Designing a nanobody against head decoration protein

The target is head decoration protein, or possibly one domain of it: MSMQEKFETTMDNLFAASQIMPVVNDSMTIKKSQGVLKRGALLDKDGNLCTVDSGKTTISEVYAVLAEDVDTASADKSAPVYLTGEFNEDALSFKTENSAAIADFKPSARKVGIFFKKSI

The starting nanobody, numbered sequentially rather than by an antibody scheme: QVQLQESGGGLVQPGGSLRLSCAASGDTSNILRVGWYRQAPGHQRELVAVKFLERAPYYTESVKGRFTISRDNARKMVYLQMNSLKPEDTAVYYCNAAQGNFWDDSDEIYYYWGQGTQVTVSS

Predicted starting complex, target first:
Amino acid sequence: MSMQEKFETTMDNLFAASQIMPVVNDSMTIKKSQGVLKRGALLDKDGNLCTVDSGKTTISEVYAVLAEDVDTASADKSAPVYLTGEFNEDALSFKTENSAAIADFKPSARKVGIFFKKSI
Amino acid sequence: QVQLQESGGGLVQPGGSLRLSCAASGDTSNILRVGWYRQAPGHQRELVAVKFLERAPYYTESVKGRFTISRDNARKMVYLQMNSLKPEDTAVYYCNAAQGNFWDDSDEIYYYWGQGTQVTVSS
């Protein structure tokens, strides 16, 4: 009944609880044929959901974080993104194939001002 | 630890220019982002400009084309060149830096602020 309203939920679980620095907003084209992408999806510069190849010899470089859900099934979509910010790791998404893990994307994200934070 | 000290503020006429400086001291390794913020009386502090390692600088809409952020790593300085100043640019300007600590695989980010420098644009 009195579920975790005060303990888990901010209105927006994507941003880290200690978000002190402003985010930078923009829009970008999200490539079609990726299904429904969720707010918090890690995107490369071409609008593809970040992924790794077999053996992790190629790792997507993070460019942006998707700011709202978008359905890409039939067409490229223009959507709002965050170019910088501090984000809860648990709210970020990427293609999980080839044993991809959030840590694979941290190095490139840091270089563009996207920081992955753990909940305390 | 990083300490930041701003300078270069002052009184200037509309249309004039100022260059703000921010001197960083202490352990300045792994500073990933530098920025300028401002706060006018009765308003919240707002972002003005941010410079990243591998992304183009960001500017708030009201200063685009007039302000330029730059960084000199050898001198440990961050600058804000402010041209075509307007009365609404009047504020205390604060330098800010974000420093990464990736020791022990921890992804910790620390933030530092200067004490501010006053910019006043009036005839």
């Amino acid at each position: 009944m009195s579920m975790q309203e005060k303990f888990e939920t901010t209105m927006d679980n994507l941003f880290a609880a200690s978000q002190i620095m402003p985010v930078v907003n923009d829009s970008m084209t999200i490539k079609k044929s990726q299904g429904v992408l969720k707010r918090g999806a890690l995107l490369d510069k071409d609008g593809n959901l970040c992924t790794v190849d077999s053996g992790k010899t190629t790792i997507s470089e993070v460019y942006a974080v998707l700011a709202e859900d978008v359905d890409t099934a039939s067409a490229d979509k223009s959507a709002p993104v965050y170019l910088t910010g501090e984000f809860n790791e648990d709210a970020l998404s990427f293609k999980t194939e080839n044993s991809a893990a959030i840590a694979d994307f941290k190095p490139s994200a840091r270089k563009v001002g996207i920081f992955f934070k753990k909940s305390i | 630890q990083v300490q930041l000290q701003e300078s270069g503020g002052g009184l200037v006429q509309p249309g004039g220019s100022l260059r703000l400086s921010c001197a960083a001291s202490g352990d300045t390794s792994n500073i990933l982002r530098v920025g300028w913020y401002r706060q006018a009386p009765g308003h919240q502090r707002e972002l003005v400009a941010v410079k990243f390692l591998e992304r183009a600088p960001y500017y708030t809409e009201s200063v685009k084309g007039r302000f330029t952020i730059s960084r000199d790593n050898a001198r440990k300085m961050v600058y804000l060149q402010m041209n075509s100043l307007k009365p609404e640019d009047t504020a205390v300007y604060y330098c800010n830096a974000a420093q990464g600590n990736f020791w022990d695989d921890s992804d910790e980010i620390y933030y530092y602020w200067g004490q501010g420098t006053q910019v006043t644009v009036s005839s």

All structures and binding outcomes here are computed predictions, not measurements.

Is tighter or looser binding predicted after L53E, S106F and I109L together? Neither, really. In CDR2, L53 only grazes target K111, while E53 rests against it and forms a backbone hydrogen bond. In CDR3, F106 reaches target K118 where serine had no steady partner, and L109 adds target E86 to the existing F115 contact. The extra contacts bring no net benefit, so the starting design remains the running best.

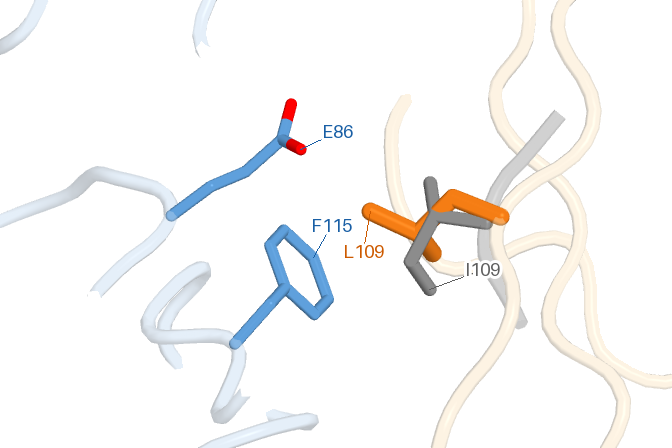
I109L beside target E86 and F115, with the old side chain gray, the new one orange and target residues blue. Each close-up shows one of several predicted models, with close polar atoms joined by dashes; the discussion ignores those that don't recur across predictions.

Suppose L53Y is said to impair recognition of the target. True? True, recognition is predicted to suffer. Leucine sits at the edge of target K111, but with tyrosine the complex cannot be placed reliably. A bulky ring may be hard to accommodate here, and the edit is dropped.

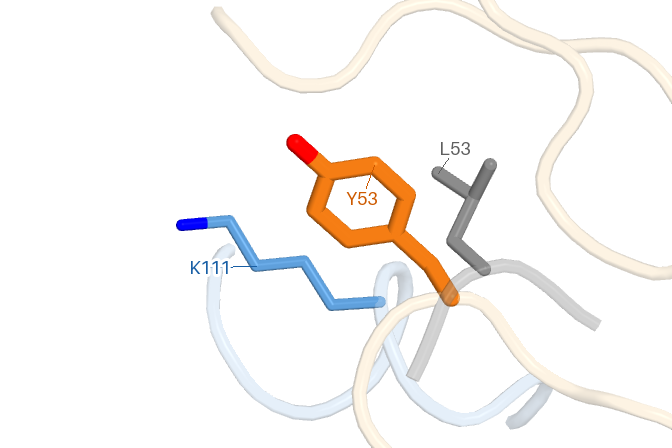
L53Y beside target K111.

Do R55I, Y58L and D107W together hurt predicted binding? Yes, badly, and no dependable pose emerges. In the running best, CDR2's R55 hydrogen-bonds to the backbone of target Y63, L83 and V112, Y58 touches target V24, and D107 forms a salt bridge with target R110. Isoleucine cannot supply arginine's side-chain hydrogen bonds, a plausible cause, though any of the three edits could contribute.

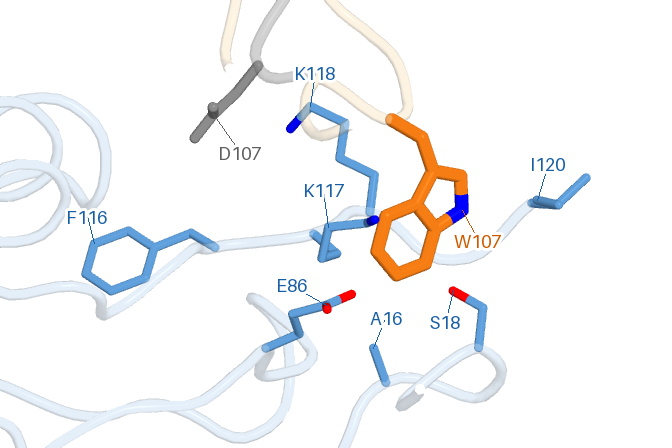
D107W laid onto the earlier design's pose, near target E86, F116, K117 and K118.

Does the Y58F candidate retain less predicted affinity than the running best? No, it retains about the same. Phenylalanine keeps the contact with target V24 and adds L83 and T84, while binder F52 picks up target M21. The hydroxyl appears dispensable, but the edit is not adopted on its own.

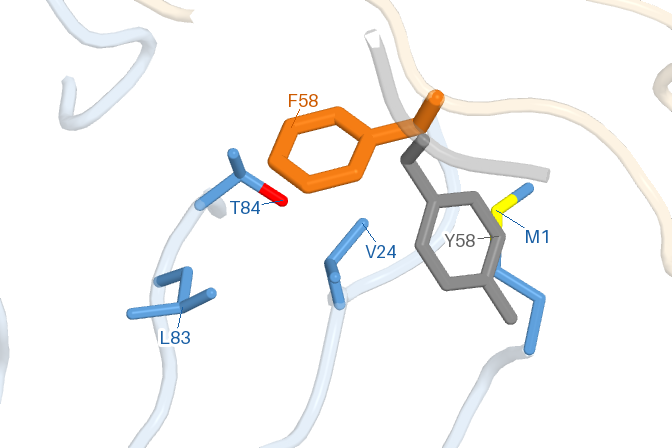
Y58F with target M1, V24, L83 and T84.

Is predicted binding lower or higher after D107S? Neither; it is essentially the same. Serine gives up the salt bridge with target R110, and the pose shifts. Binder F102 also leaves R110, and E54 nears the like-charged target E61, while R55 gains contact with target Y63 and A98 with target F115. The salt bridge seems replaceable, and the running best stands.

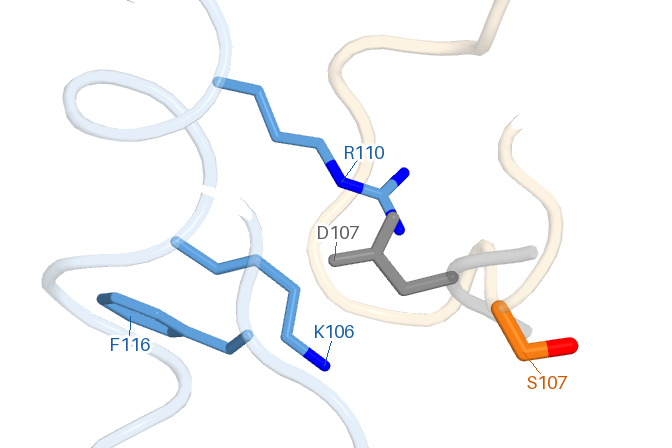
D107S with target K106, R110 and F116.

Is modelled binding gained or reduced with R33Y? Gained. In CDR1, arginine touches only target M21, whereas tyrosine covers both M21 and P22. Binder F52 also gains target M21, and I109 gains target E86. An uncharged side chain probably suits this nonpolar loop better, and the candidate becomes the running best.

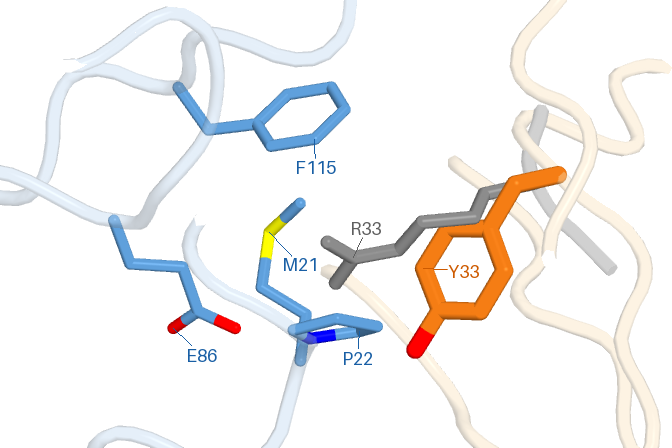
R33Y with target M21, P22, E86 and F115.

Should we expect tighter or looser binding after L53I, R55I and Y111F? Much looser, with no trustworthy arrangement of the two proteins. Beyond changing the residue beside target K111, the edits remove R55's hydrogen bonds to the target backbone and the hydroxyl through which CDR3's Y111 bonds to target E86. Both candidates carrying R55I fare very poorly, which points to the arginine without isolating it.

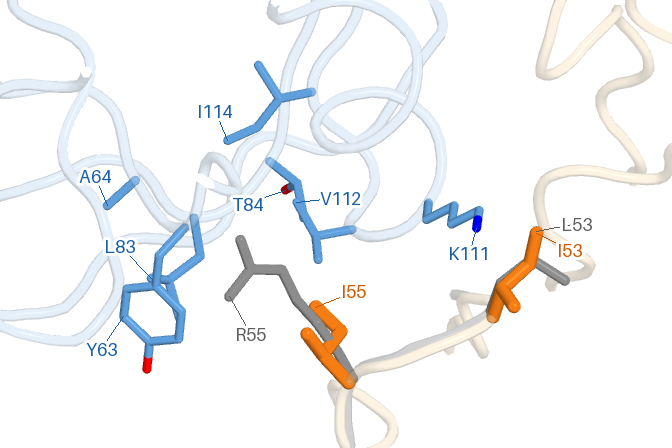
R55I and L53I near target Y63, L83, K111 and V112.

Consider the claim that Y58F, S106F and I109L together would impair recognition. True? Not true; recognition is predicted to improve. F58 adds target L83 to V24, F106 reaches target K118, and L109 keeps isoleucine's contacts with target E86 and F115. Elsewhere, binder Y33 gains target F115, while L53 forms a backbone hydrogen bond and E54 a salt bridge with target K111. Each edit appeared earlier in a candidate with no net gain, so the benefit may depend on their combination or on Y33. All three enter the running best.

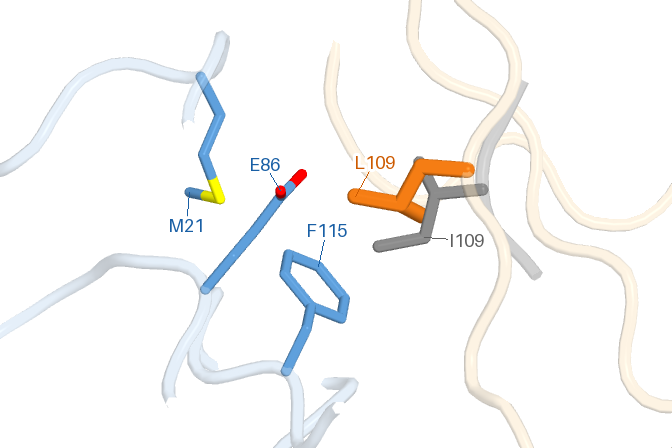
I109L with target M21, E86 and F115.

Does L53E hurt the nanobody's modelled binding? No, it is essentially unchanged. Glutamate keeps both the backbone hydrogen bond and the packing with target K111, without forming a salt bridge. CDR3 trades contacts: binder D105 pairs with target K106, D107 loses its bridge to target R110, and F106 moves from target K118 to R110. Leucine stays.

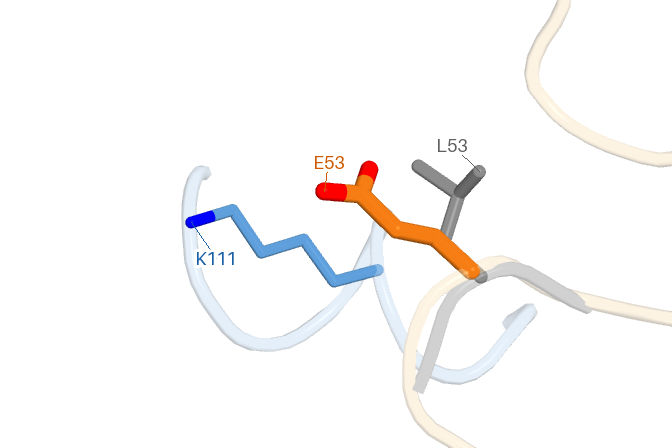
L53E beside target K111.

Is the Y111T candidate expected to retain less affinity than the running best? Yes, it retains less. Threonine still touches target I20 but loses tyrosine's hydrogen bond to target E86, probably because it is too short. Binder Y33 also loses target F115, and new contacts with target I20 and K117 do not compensate.

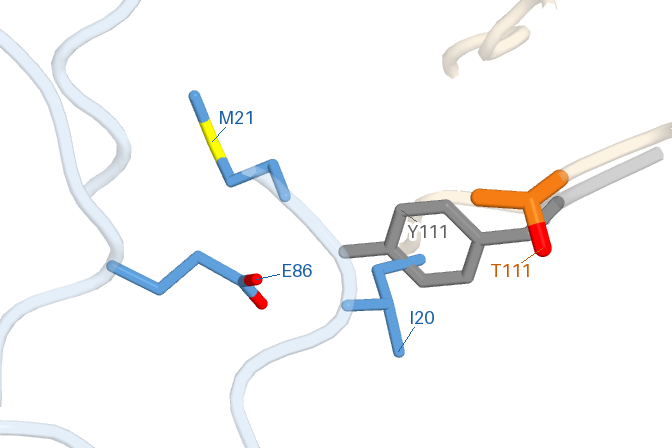
Y111T with target I20, M21 and E86.

Is computed binding lower or higher after L53F, F106Y and D107Q? Lower. F53 touches target K111 but loses the backbone hydrogen bond, and binder E54 loses its salt bridge there. Y106 moves from target K118 to R110, while Q107 swaps the R110 salt bridge for hydrogen bonds with target K117 and K118. The result echoes L53Y, although the ring at 53 cannot be singled out.

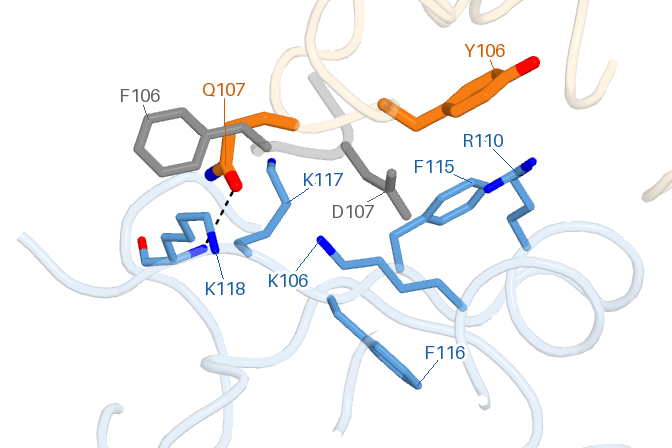
D107Q and F106Y near target K106, R110, K117 and K118.

Is predicted binding gained or reduced with Y111W? Reduced. Tryptophan keeps target I20 and adds M21, yet the hydrogen bond to target E86 disappears, as does binder Y33's contact with target F115. Since a smaller and a larger replacement both lose ground, tyrosine's precisely placed hydroxyl probably matters more than size.

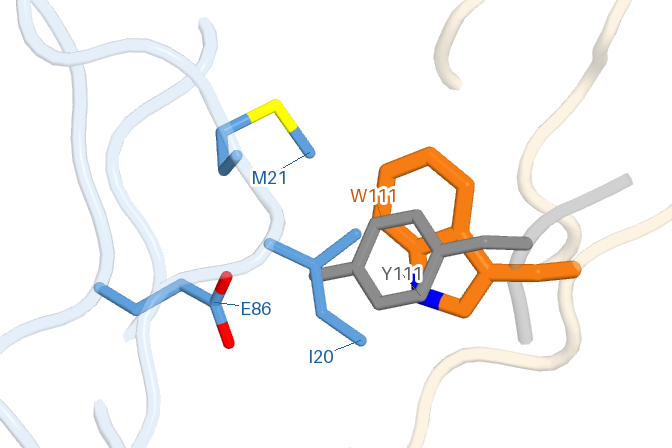
Y111W with target I20, M21 and E86.

Do L32F, L109F and Y111R give tighter or looser modelled binding? Looser. In CDR1, F32 adds target M21 to F115, and in CDR3, F109 spreads onto target I20, M21 and K117. R111 touches target I20 but neither hydrogen-bonds nor forms a salt bridge with E86, despite their opposite charges. That lost bond or crowding by the two rings could explain the decline.

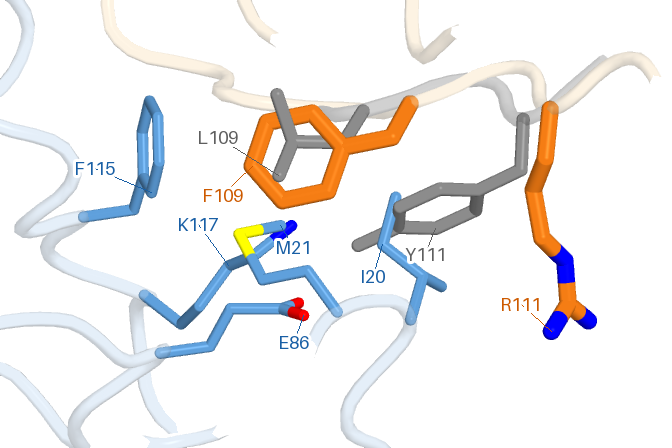
L109F and Y111R with target I20, M21, E86, F115 and K117.

Suppose Y33M is said to impair recognition. True? Not true; the prediction is that recognition improves. Tyrosine touches target M21, P22 and F115, whereas methionine touches only M21. Binder F58 gains target T84, and F102 leaves target R110. The contacts do not readily explain the gain, though a flexible nonpolar chain may fit more comfortably. M33 is carried into the running best.

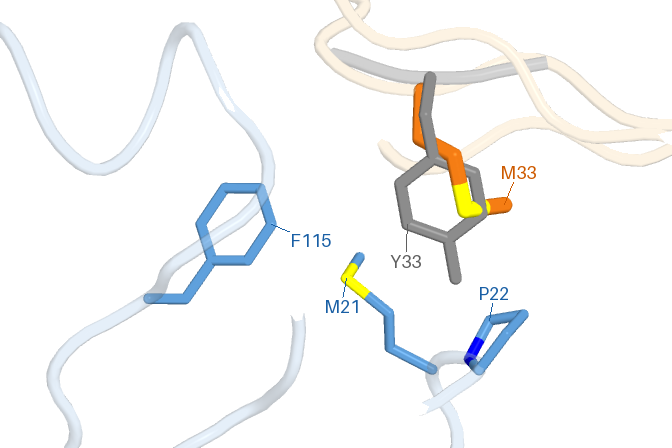
Y33M with target M21, P22 and F115.

Are L32F, D107S and L109F together predicted to hurt binding? Yes, severely. F32 trades target R110 for M21, and F109 adds target M21 and K117. S107 makes a backbone hydrogen bond to target K117, where aspartate now has only glancing contact. Binder Y111, though unedited, loses its bond to target E86. Because D107S was tolerated earlier, suspicion falls on the two rings, which may crowd the surface around target M21 and F115.

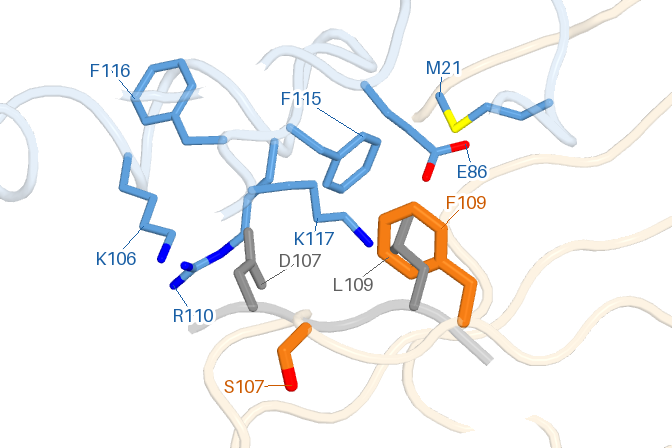
L109F and D107S near target M21, E86, F115 and K117.

Does the L53S candidate retain less computed affinity than the running best? Yes, it retains less. Serine preserves the backbone hydrogen bond to target K111 but no longer nestles against that residue. Leucine and glutamate both do, suggesting that this position needs some side-chain length.

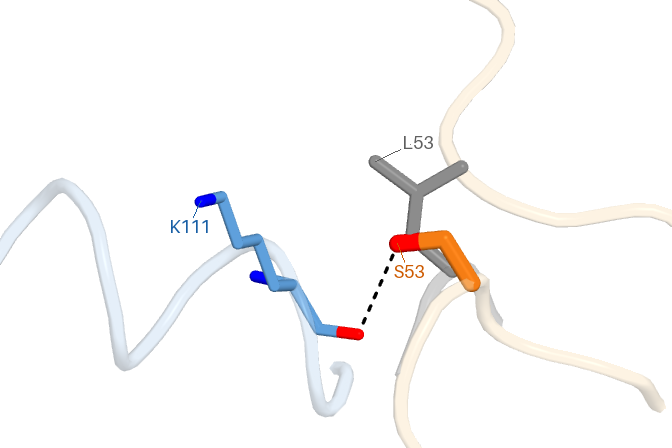
L53S beside target K111.

The best design overall carries R33M, Y58F, S106F and I109L. It is predicted to bind far better than the starting nanobody, with a confidently modelled interface: QVQLQESGGGLVQPGGSLRLSCAASGDTSNILMVGWYRQAPGHQRELVAVKFLERAPFYTESVKGRFTISRDNARKMVYLQMNSLKPEDTAVYYCNAAQGNFWDDFDELYYYWGQGTQVTVSS

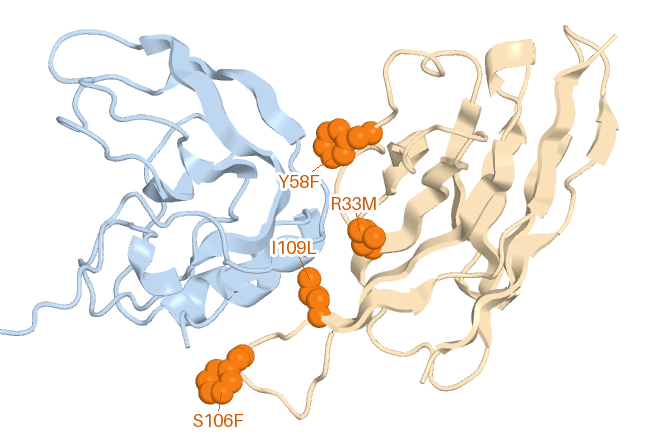
The whole final complex, with the target pale blue, the binder pale orange and side chains that differ from the start as orange spheres.

The predictions favor a binder that combines a few well-placed hydrogen bonds with moderate nonpolar packing. In CDR2, keep R55 for the backbone of target Y63, L83 and V112, although it was never changed alone. Keep E54 against target K111, with a medium-length residue such as leucine or glutamate at 53, and avoid serine or aromatic rings there. Binder F52 and F58 cover the neighboring surface around target M21, V24, L83 and T84.

At binder position 33, facing target M21, the models prefer methionine to tyrosine and tyrosine to arginine. They favor tyrosine at binder position 111 to bond with target E86, and leucines at 32 and 109 beside target F115, rather than a pair of phenylalanines. Contacts from binder positions 105 to 107 shift readily and appear less decisive. Above all, avoid adding bulk at the expense of the hydrogen bonds, since touching more of this target does not reliably improve predicted binding.